Designing a minibinder against an HD domain-containing protein from Eubacteriales

Target sequence: MERINKIINSQEYIDWLSKINQSEKNRIFCGHSFSHLLDVARIMYLETLTKGYDYSQELVYSAALLHDIGRSIEYSAGADHAREGAVIAKKLLEDAGFSRHEVDEITLAIANHNAKDTSHTLSQLLQFADKKSRNCFLCSAQAQCNWKQQDKNMEVTL

Starting binder: DIQQMMMRLKRLQLFLKLFKKIRRKRKAKGDKNKRKHKGIERDIKDLEMEIKILKKIIKIAMNQ

Co-folded model of the target and the binder:
């Protein structure tokens, strides 16, 4: 966990997250706070342990905590946050000493986390956890949300 | 905002329950994977601290 803790305590990560939070100041739909990212990480790790996948805690947390970092560019430049987030995450992961294999796994998961159909297990896991992290039962914009009613999280579960 | 904090507390308590359940199941199976043990204990410790702090914040907010 030392490497991902180095990233999240870095000024570069804090600046990216701050840009996202400022851009979402008036957003009525689901935001992307650090609390959200941490929930995604915990759900991913719980699912990893339950399903018996051979992912480290650091790998899973790195994918979760970095997956929305590209939204700062999407808000300012209209770019695809999944693809741009993978580019930003690659630099942060390399600078923190992640191996080439670890970087490839994490960046692929981030790039595909909004894809409808992916065969990449870590991407599927991230997508599942991201959806499960939402507090739809408390959302003031629930009726306006474009999610199918059956996909909304209407109770506190995992 | 107290309602949001209470629901956050409920979610954190659910995470803690599930990690503790996994810890018990692994201990019962005799699973000695040191990396998974350290990961599970880290999450349990962090959740216990976060829950403790949030309960204190909720108590202060309810007294206003």
């Amino acid at each position: 966990m030392e490497r991902i803790n180095k990233i999240i305590n870095s000024q570069e990560y804090i600046d990216w997250l701050s840009k996202i939070n400022q851009s979402e100041k008036n957003r009525i739909f689901c935001g992307h706070s650090f609390s959200h990212l941490l929930d995604v990480a915990r759900i991913m790790y719980l699912e990893t342990l339950t399903k018996g996948y051979d992912y480290s805690q650091e790998l899973v947390y790195s994918a979760a905590l970095l997956h929305d970092i590209g939204r700062s560019i999407e808000y300012s430049a209209g770019a695809d946050h999944a693809r741009e987030g993978a580019v930003i995450a690659k630099k942060l992961l390399e600078d923190a000493g992640f191996s080439r294999h670890e970087v490839d796994e994490i960046t692929l998961a981030i790039a595909n986390h909004n894809a409808k159909d992916t065969s990449h297990t870590l991407s599927q896991l991230l997508q599942f956890a991201d959806k499960k992290s939402r507090n739809c039962f408390l959302c003031s914009a629930q009726a306006q949300c474009n999610w199918k009613q059956q996909d909304k999280n209407m109770e506190v579960t995992l | 905002d107290i309602q949001q904090m209470m629901m956050r507390l409920k979610r954190l308590q659910l995470f803690l329950k599930l990690f503790k359940k996994i810890r018990r199941k692994r201990k019962a199976k005799g699973d000695k994977n040191k990396r998974k043990h350290k990961g599970i204990e880290r999450d349990i410790k962090d959740l216990e601290m976060e829950i403790k702090i949030l309960k204190k914040i909720i108590k202060i907010a309810m007294n206003q």

All structures here, and every gain, loss or neutral effect, are computational estimates rather than measurements.

1. We begin with p.Leu12Ile and p.Arg42Ala, which together are predicted to weaken binding. On the binder's first helix, residue 12 only grazes target Arg42 either way. On its second, the binder's own Arg42 rests against target Met1, which alanine no longer reaches. That loss may be the cost, but the starting design remains our reference either way.

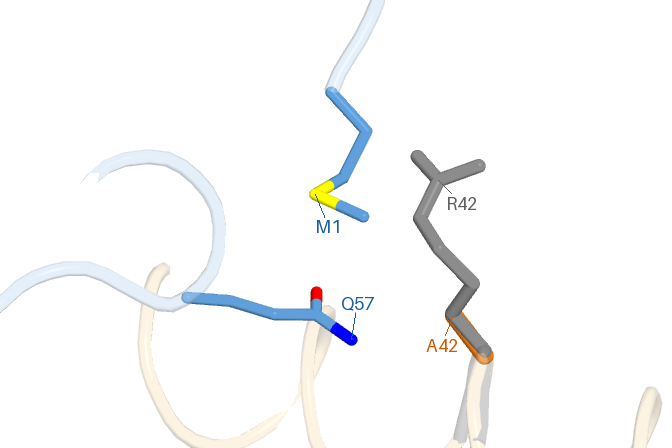
Binder p.Arg42Ala near target Met1 and Gln57, with the old side chain gray, the new one orange and target residues blue. Here and below, any dashes link polar atoms that lie close in one sampled model; the text counts only contacts that most of the models share.

2. Next come p.Phe15Leu and p.Arg35Gln, and the modelled interaction gets stronger. In the first helix, Phe15 touches target Asp39, Arg42, Ile43, Leu46 and Leu158; leucine keeps Arg42 and Leu158. In the second, Gln35 gives up arginine's salt bridge to target Asp54 and just brushes Tyr45. These losses do not explain the gain. Both mutations enter the new reference.

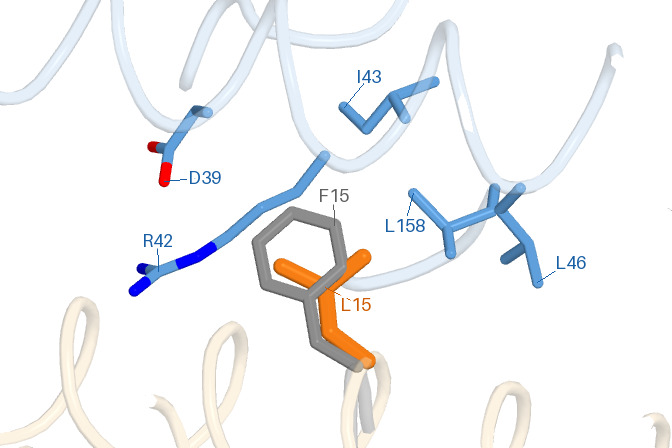
Binder p.Phe15Leu with target Asp39, Arg42, Ile43, Leu46 and Leu158.

3. The candidate with p.Arg8Ser and p.Phe19Tyr is a far poorer predicted binder. It cannot be placed reliably, so we have only the reference's contacts. There, Arg8 bonds to target Ser35 and Asp39, while Phe19 lies against target Arg42, Tyr45 and Leu46. Serine may be too short, or tyrosine's hydroxyl costly to bury.

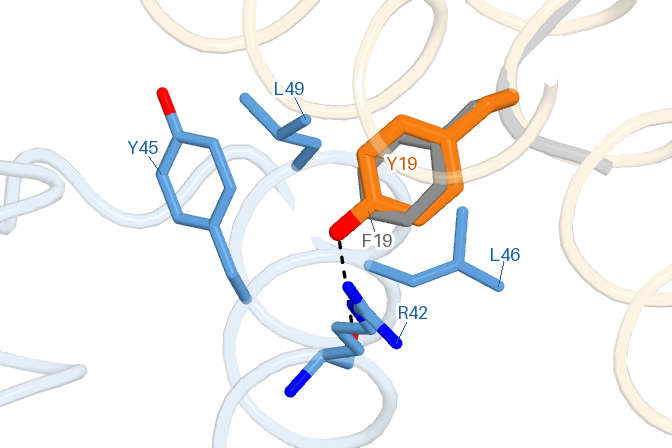
Binder p.Phe19Tyr with target Arg42, Tyr45, Leu46 and Leu49.

4. Together, p.Gln3Met and p.Asp43Val are predicted to be tolerated, leaving the reference unchanged. Met3 makes a glancing contact with target Leu138. Val43 trades aspartate's hydrogen bonds to target Gln57 and Tyr61 for packing against Tyr45. Other second-helix contacts fade while binder Arg11 gains target Leu158, so gains and losses may cancel.

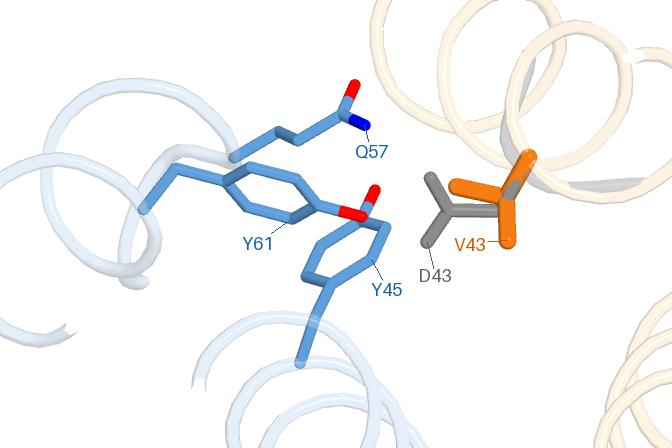
Binder p.Asp43Val with target Tyr45, Gln57 and Tyr61.

5. With p.Met7Ala and p.Leu18Lys, predicted binding hardly moves, and we keep the reference. Ala7 retains target Phe137 but loses Leu138; Lys18 retains target Leu46 but loses Leu158. Lysine's hydrocarbon stem can presumably stand in for part of a leucine.

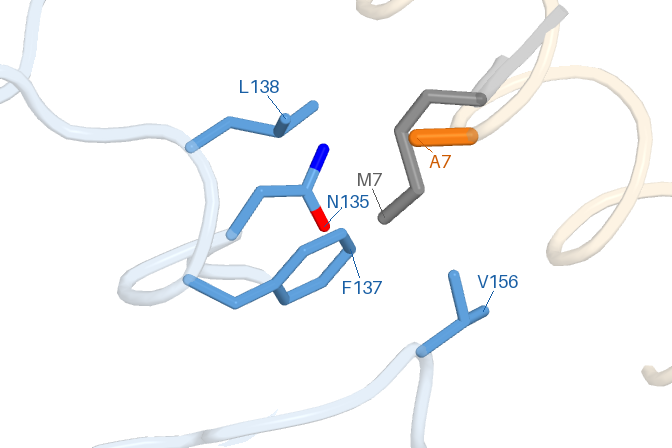
Binder p.Met7Ala with target Asn135, Phe137, Leu138 and Val156.

6. The pair p.Lys10Arg and p.Leu47Ile is predicted to be neutral and is not retained. Binder residue 10 still leans on target Val156, and residue 47 on target Arg42. Each swap preserves the side chain's general chemistry, which probably suffices.

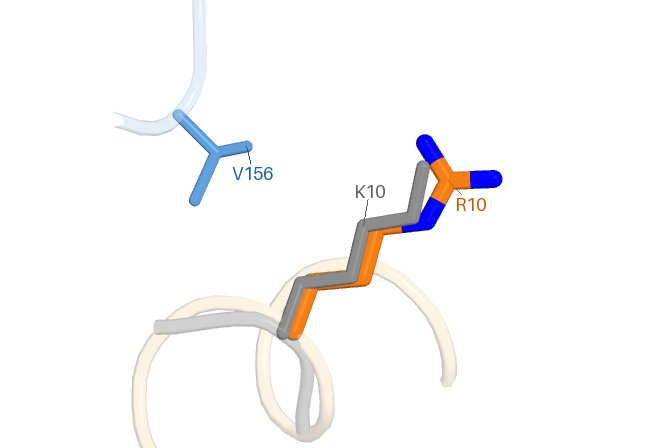
Binder p.Lys10Arg beside target Val156.

7. Now take p.Gln3Val and p.Gln35Trp: the modelled interaction gets weaker. Val3 skims target Leu138, where glutamine had no stable partner. Trp35 loses the faint contact with target Tyr45 and finds no lasting replacement. Such small shifts explain little, though valine is a poor helix former and an exposed tryptophan may be unfavorable.

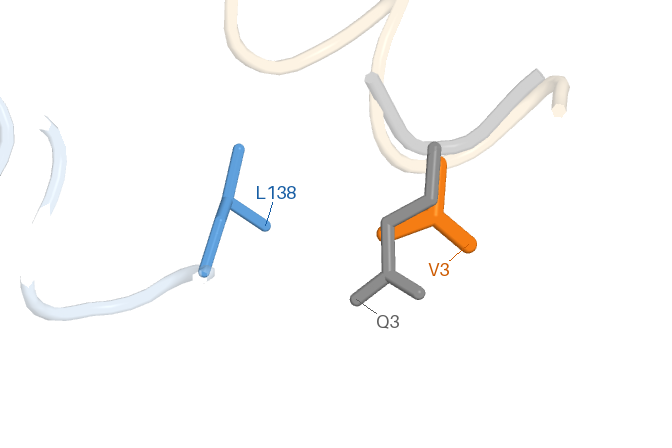
Binder p.Gln3Val beside target Leu138.

8. Combining p.Leu12Gln and p.Gly39Arg is predicted to be severely damaging. No dependable binding arrangement emerges. In the reference, Leu12 scarcely meets the target, whereas the backbone of binder Gly39 hydrogen-bonds to target Gln57. Arginine might crowd that close approach, although we cannot exclude an effect of Gln12.

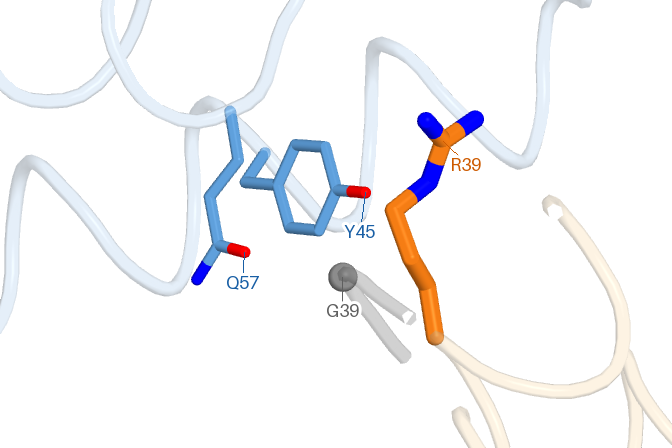
Binder p.Gly39Arg with target Tyr45 and Gln57.

9. For p.Met6Lys with p.Leu18Met, we get a comparable predicted binder, and the reference stands. Binder residue 6 has no persistent target contact before or after. Met18, like lysine earlier, holds target Leu46 and lets go of Leu158, suggesting that the latter contact is dispensable.

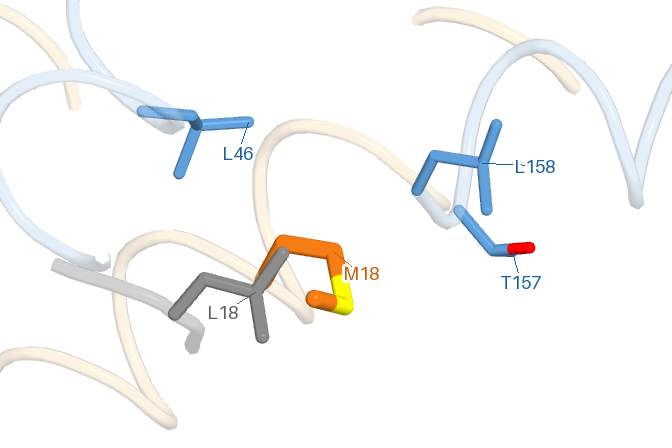
Binder p.Leu18Met with target Leu46, Thr157 and Leu158.

10. The mutations p.Gln3Leu and p.Ile22Gln are predicted to weaken binding sharply. The candidate's placement becomes uncertain. Reference Gln3 has no firm partner, but Ile22 sits against target Leu49. A polar amide on that hydrophobic surface is a plausible cause, though the two mutations are not separated.

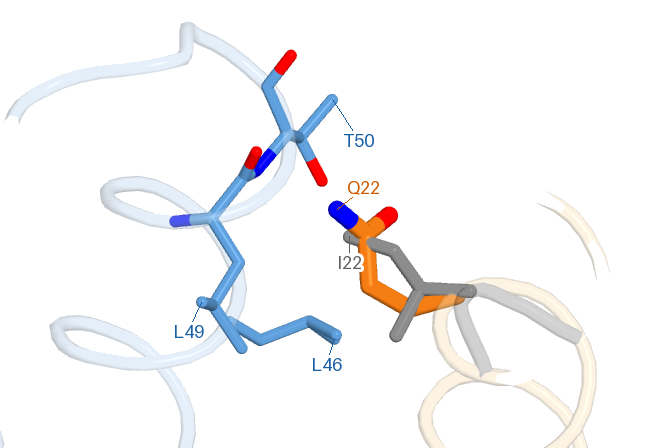
Binder p.Ile22Gln, laid onto the earlier design's pose, with target Leu46, Leu49 and Thr50.

11. With p.Gly39Met and p.Asp43Trp, the modelled interaction gets much weaker. Again we have no trustworthy complex. Both mutations add bulk where the second helix hydrogen-bonds to the target, through Gly39 to Gln57 and through Asp43 to Gln57 and Tyr61. Both candidates that enlarge Gly39 fare badly, which suggests limited room without proving it.

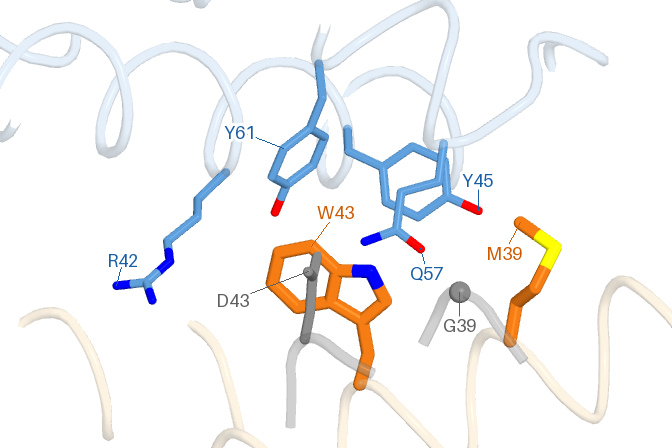
Binder p.Asp43Trp and p.Gly39Met with target Arg42, Tyr45, Gln57 and Tyr61.

12. Here p.Arg42Lys and p.Asp43Glu are predicted to be tolerated, without displacing the reference. Lys42 only grazes target Met1 and Gln57, losing arginine's packing and hydrogen bond. The longer Glu43 keeps the bonds to target Gln57 and Tyr61, packs against Tyr45 and adds a salt bridge to target Arg42, perhaps compensating.

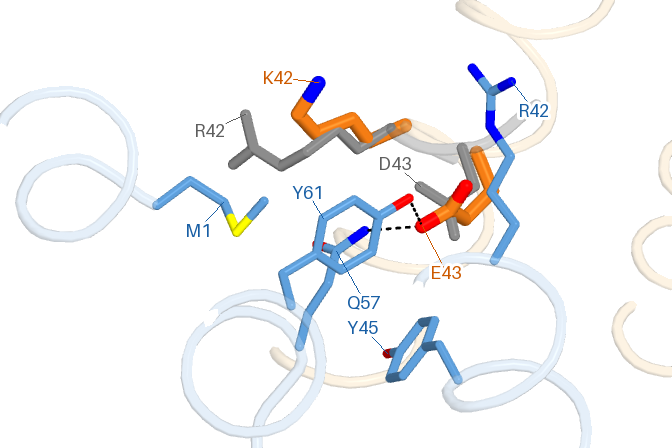
Binder p.Asp43Glu and p.Arg42Lys with target Met1, Arg42, Tyr45, Gln57 and Tyr61.

13. Pairing p.Arg11Gln with p.Asp43Glu leaves predicted binding about level, so neither is adopted. Binder Arg11 forms a salt bridge with target Asp39, hydrogen-bonds to Asn135 and the Lys132 backbone, and touches Ser133. Glutamine keeps only Asn135. Glu43 again reaches target Arg42, which could mask a cost at position 11.

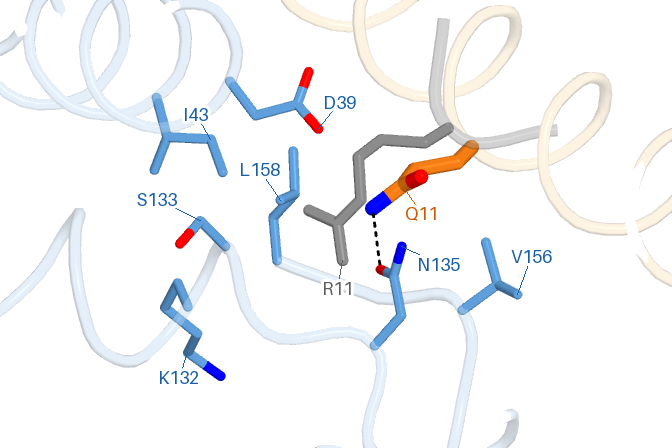
Binder p.Arg11Gln with target Asp39, Ile43, Lys132, Ser133, Asn135, Val156 and Leu158.

14. The candidate carrying p.Met7Phe and p.Lys10Leu is neither a better nor a poorer predicted binder. Phe7 keeps target Phe137 and Leu138 and extends to Val156, from which Leu10 largely withdraws. The packing seems merely redistributed, and we stay with the reference.

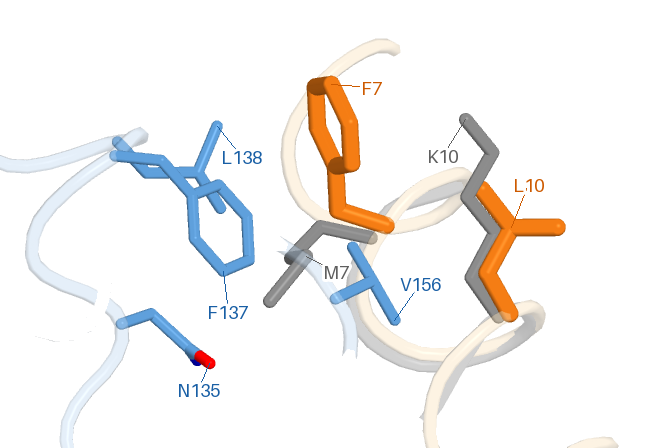
Binder p.Met7Phe and p.Lys10Leu with target Asn135, Phe137, Leu138 and Val156.

15. We meet p.Arg8Ser and p.Asp43Val again, now together, and they are predicted to be tolerated, though not kept. Ser8 loses the bonds to target Ser35 and Asp39, but also removes a positive charge near target Arg42. Val43 again exchanges hydrogen bonds for target Tyr45. Since serine is acceptable here, Tyr19 becomes the likelier source of trouble in candidate 3.

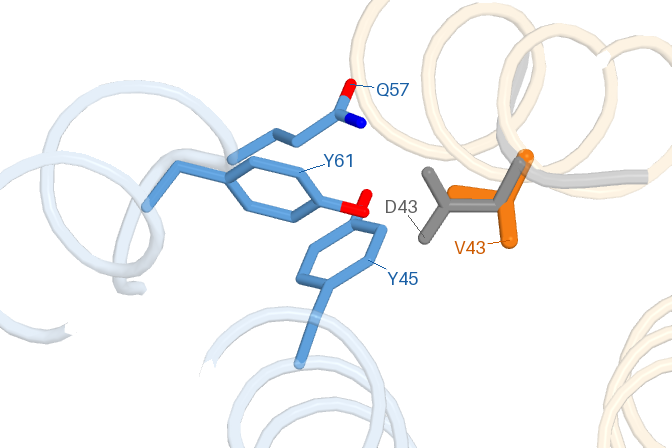
Binder p.Asp43Val with target Tyr45, Gln57 and Tyr61.

16. Introducing p.Leu18Glu and p.Gln35Glu is predicted to be advantageous. Glu18 packs against target Leu46 and Leu158, as leucine did, and Glu35 still only brushes target Tyr45. The contacts therefore offer no explanation. Added negative charge might help this lysine- and arginine-rich binder, but neither mutation can take individual credit. Both pass into the new reference.

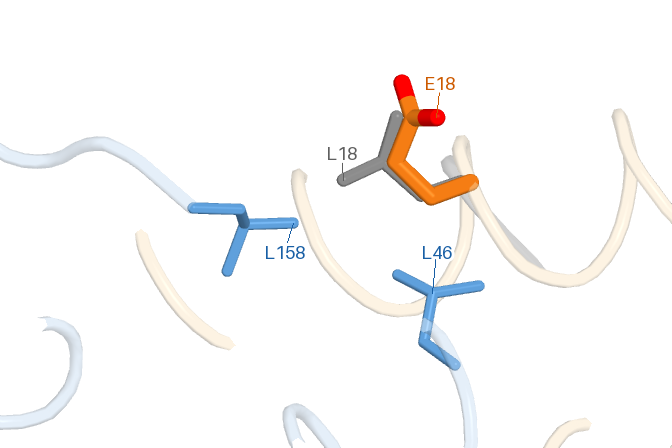
Binder p.Leu18Glu with target Leu46 and Leu158.

17. With p.Met6Lys and p.Ile22Val, the modelled interaction stays much the same, and so does our reference. Binder residue 6 remains without a steady partner. Val22 loses target Thr50 but keeps Leu49, so a smaller hydrophobic side chain appears sufficient.

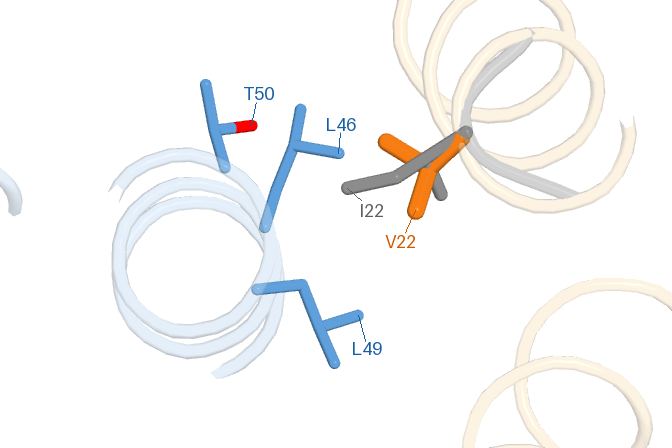
Binder p.Ile22Val with target Leu46, Leu49 and Thr50.

The best design overall is candidate 16, which differs from the start by p.Phe15Leu, p.Leu18Glu and p.Arg35Glu. It is a far better predicted binder than the starting design, with a confidently modelled interface.

Final binder: DIQQMMMRLKRLQLLLKEFKKIRRKRKAKGDKNKEKHKGIERDIKDLEMEIKILKKIIKIAMNQ

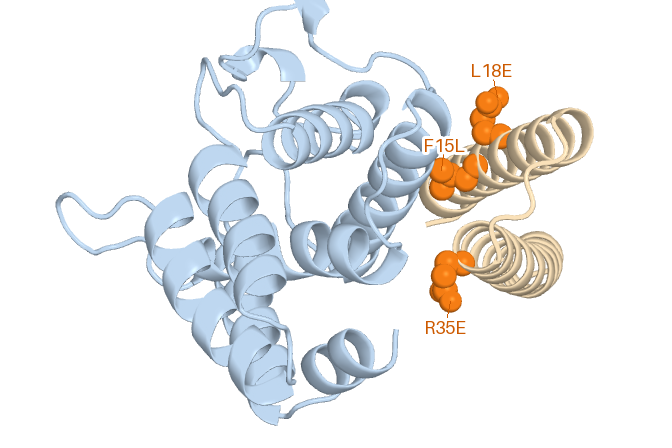
The final complex, with the target pale blue, the binder pale orange and side chains that differ from the start as orange spheres.

So what does this target want? The predictions favor a hydrophobic face on the binder's first helix: Leu15 against target Arg42, Ile43 and Leu158, Phe19 against Arg42, Tyr45, Leu46 and Leu49, and isoleucine or valine at 22 against Leu49. Binder Met7 and Leu14 extend this face to the target's loops, although position 7 also accepts alanine or phenylalanine. Position 18 accepts varied side chains that reach target Leu46, and the best design has glutamate both there and at 35.

Polar contacts appear more negotiable. Binder Arg11 engages target Asp39 and nearby backbone, and Asp43 bonds to target Gln57 and Tyr61, yet each can be replaced in paired mutations with little predicted change. On the second helix, the predictions favor keeping Gly39 near target Gln57, a long basic residue at 42, and aspartate, glutamate or valine at 43. Leu47 and Glu50 meet target Arg42 from this side.

They argue against bulk at binder position 39, tryptophan at 35 or 43, tyrosine at 19, glutamine at 22 and alanine at 42, with the caution that each was seen only alongside a second mutation.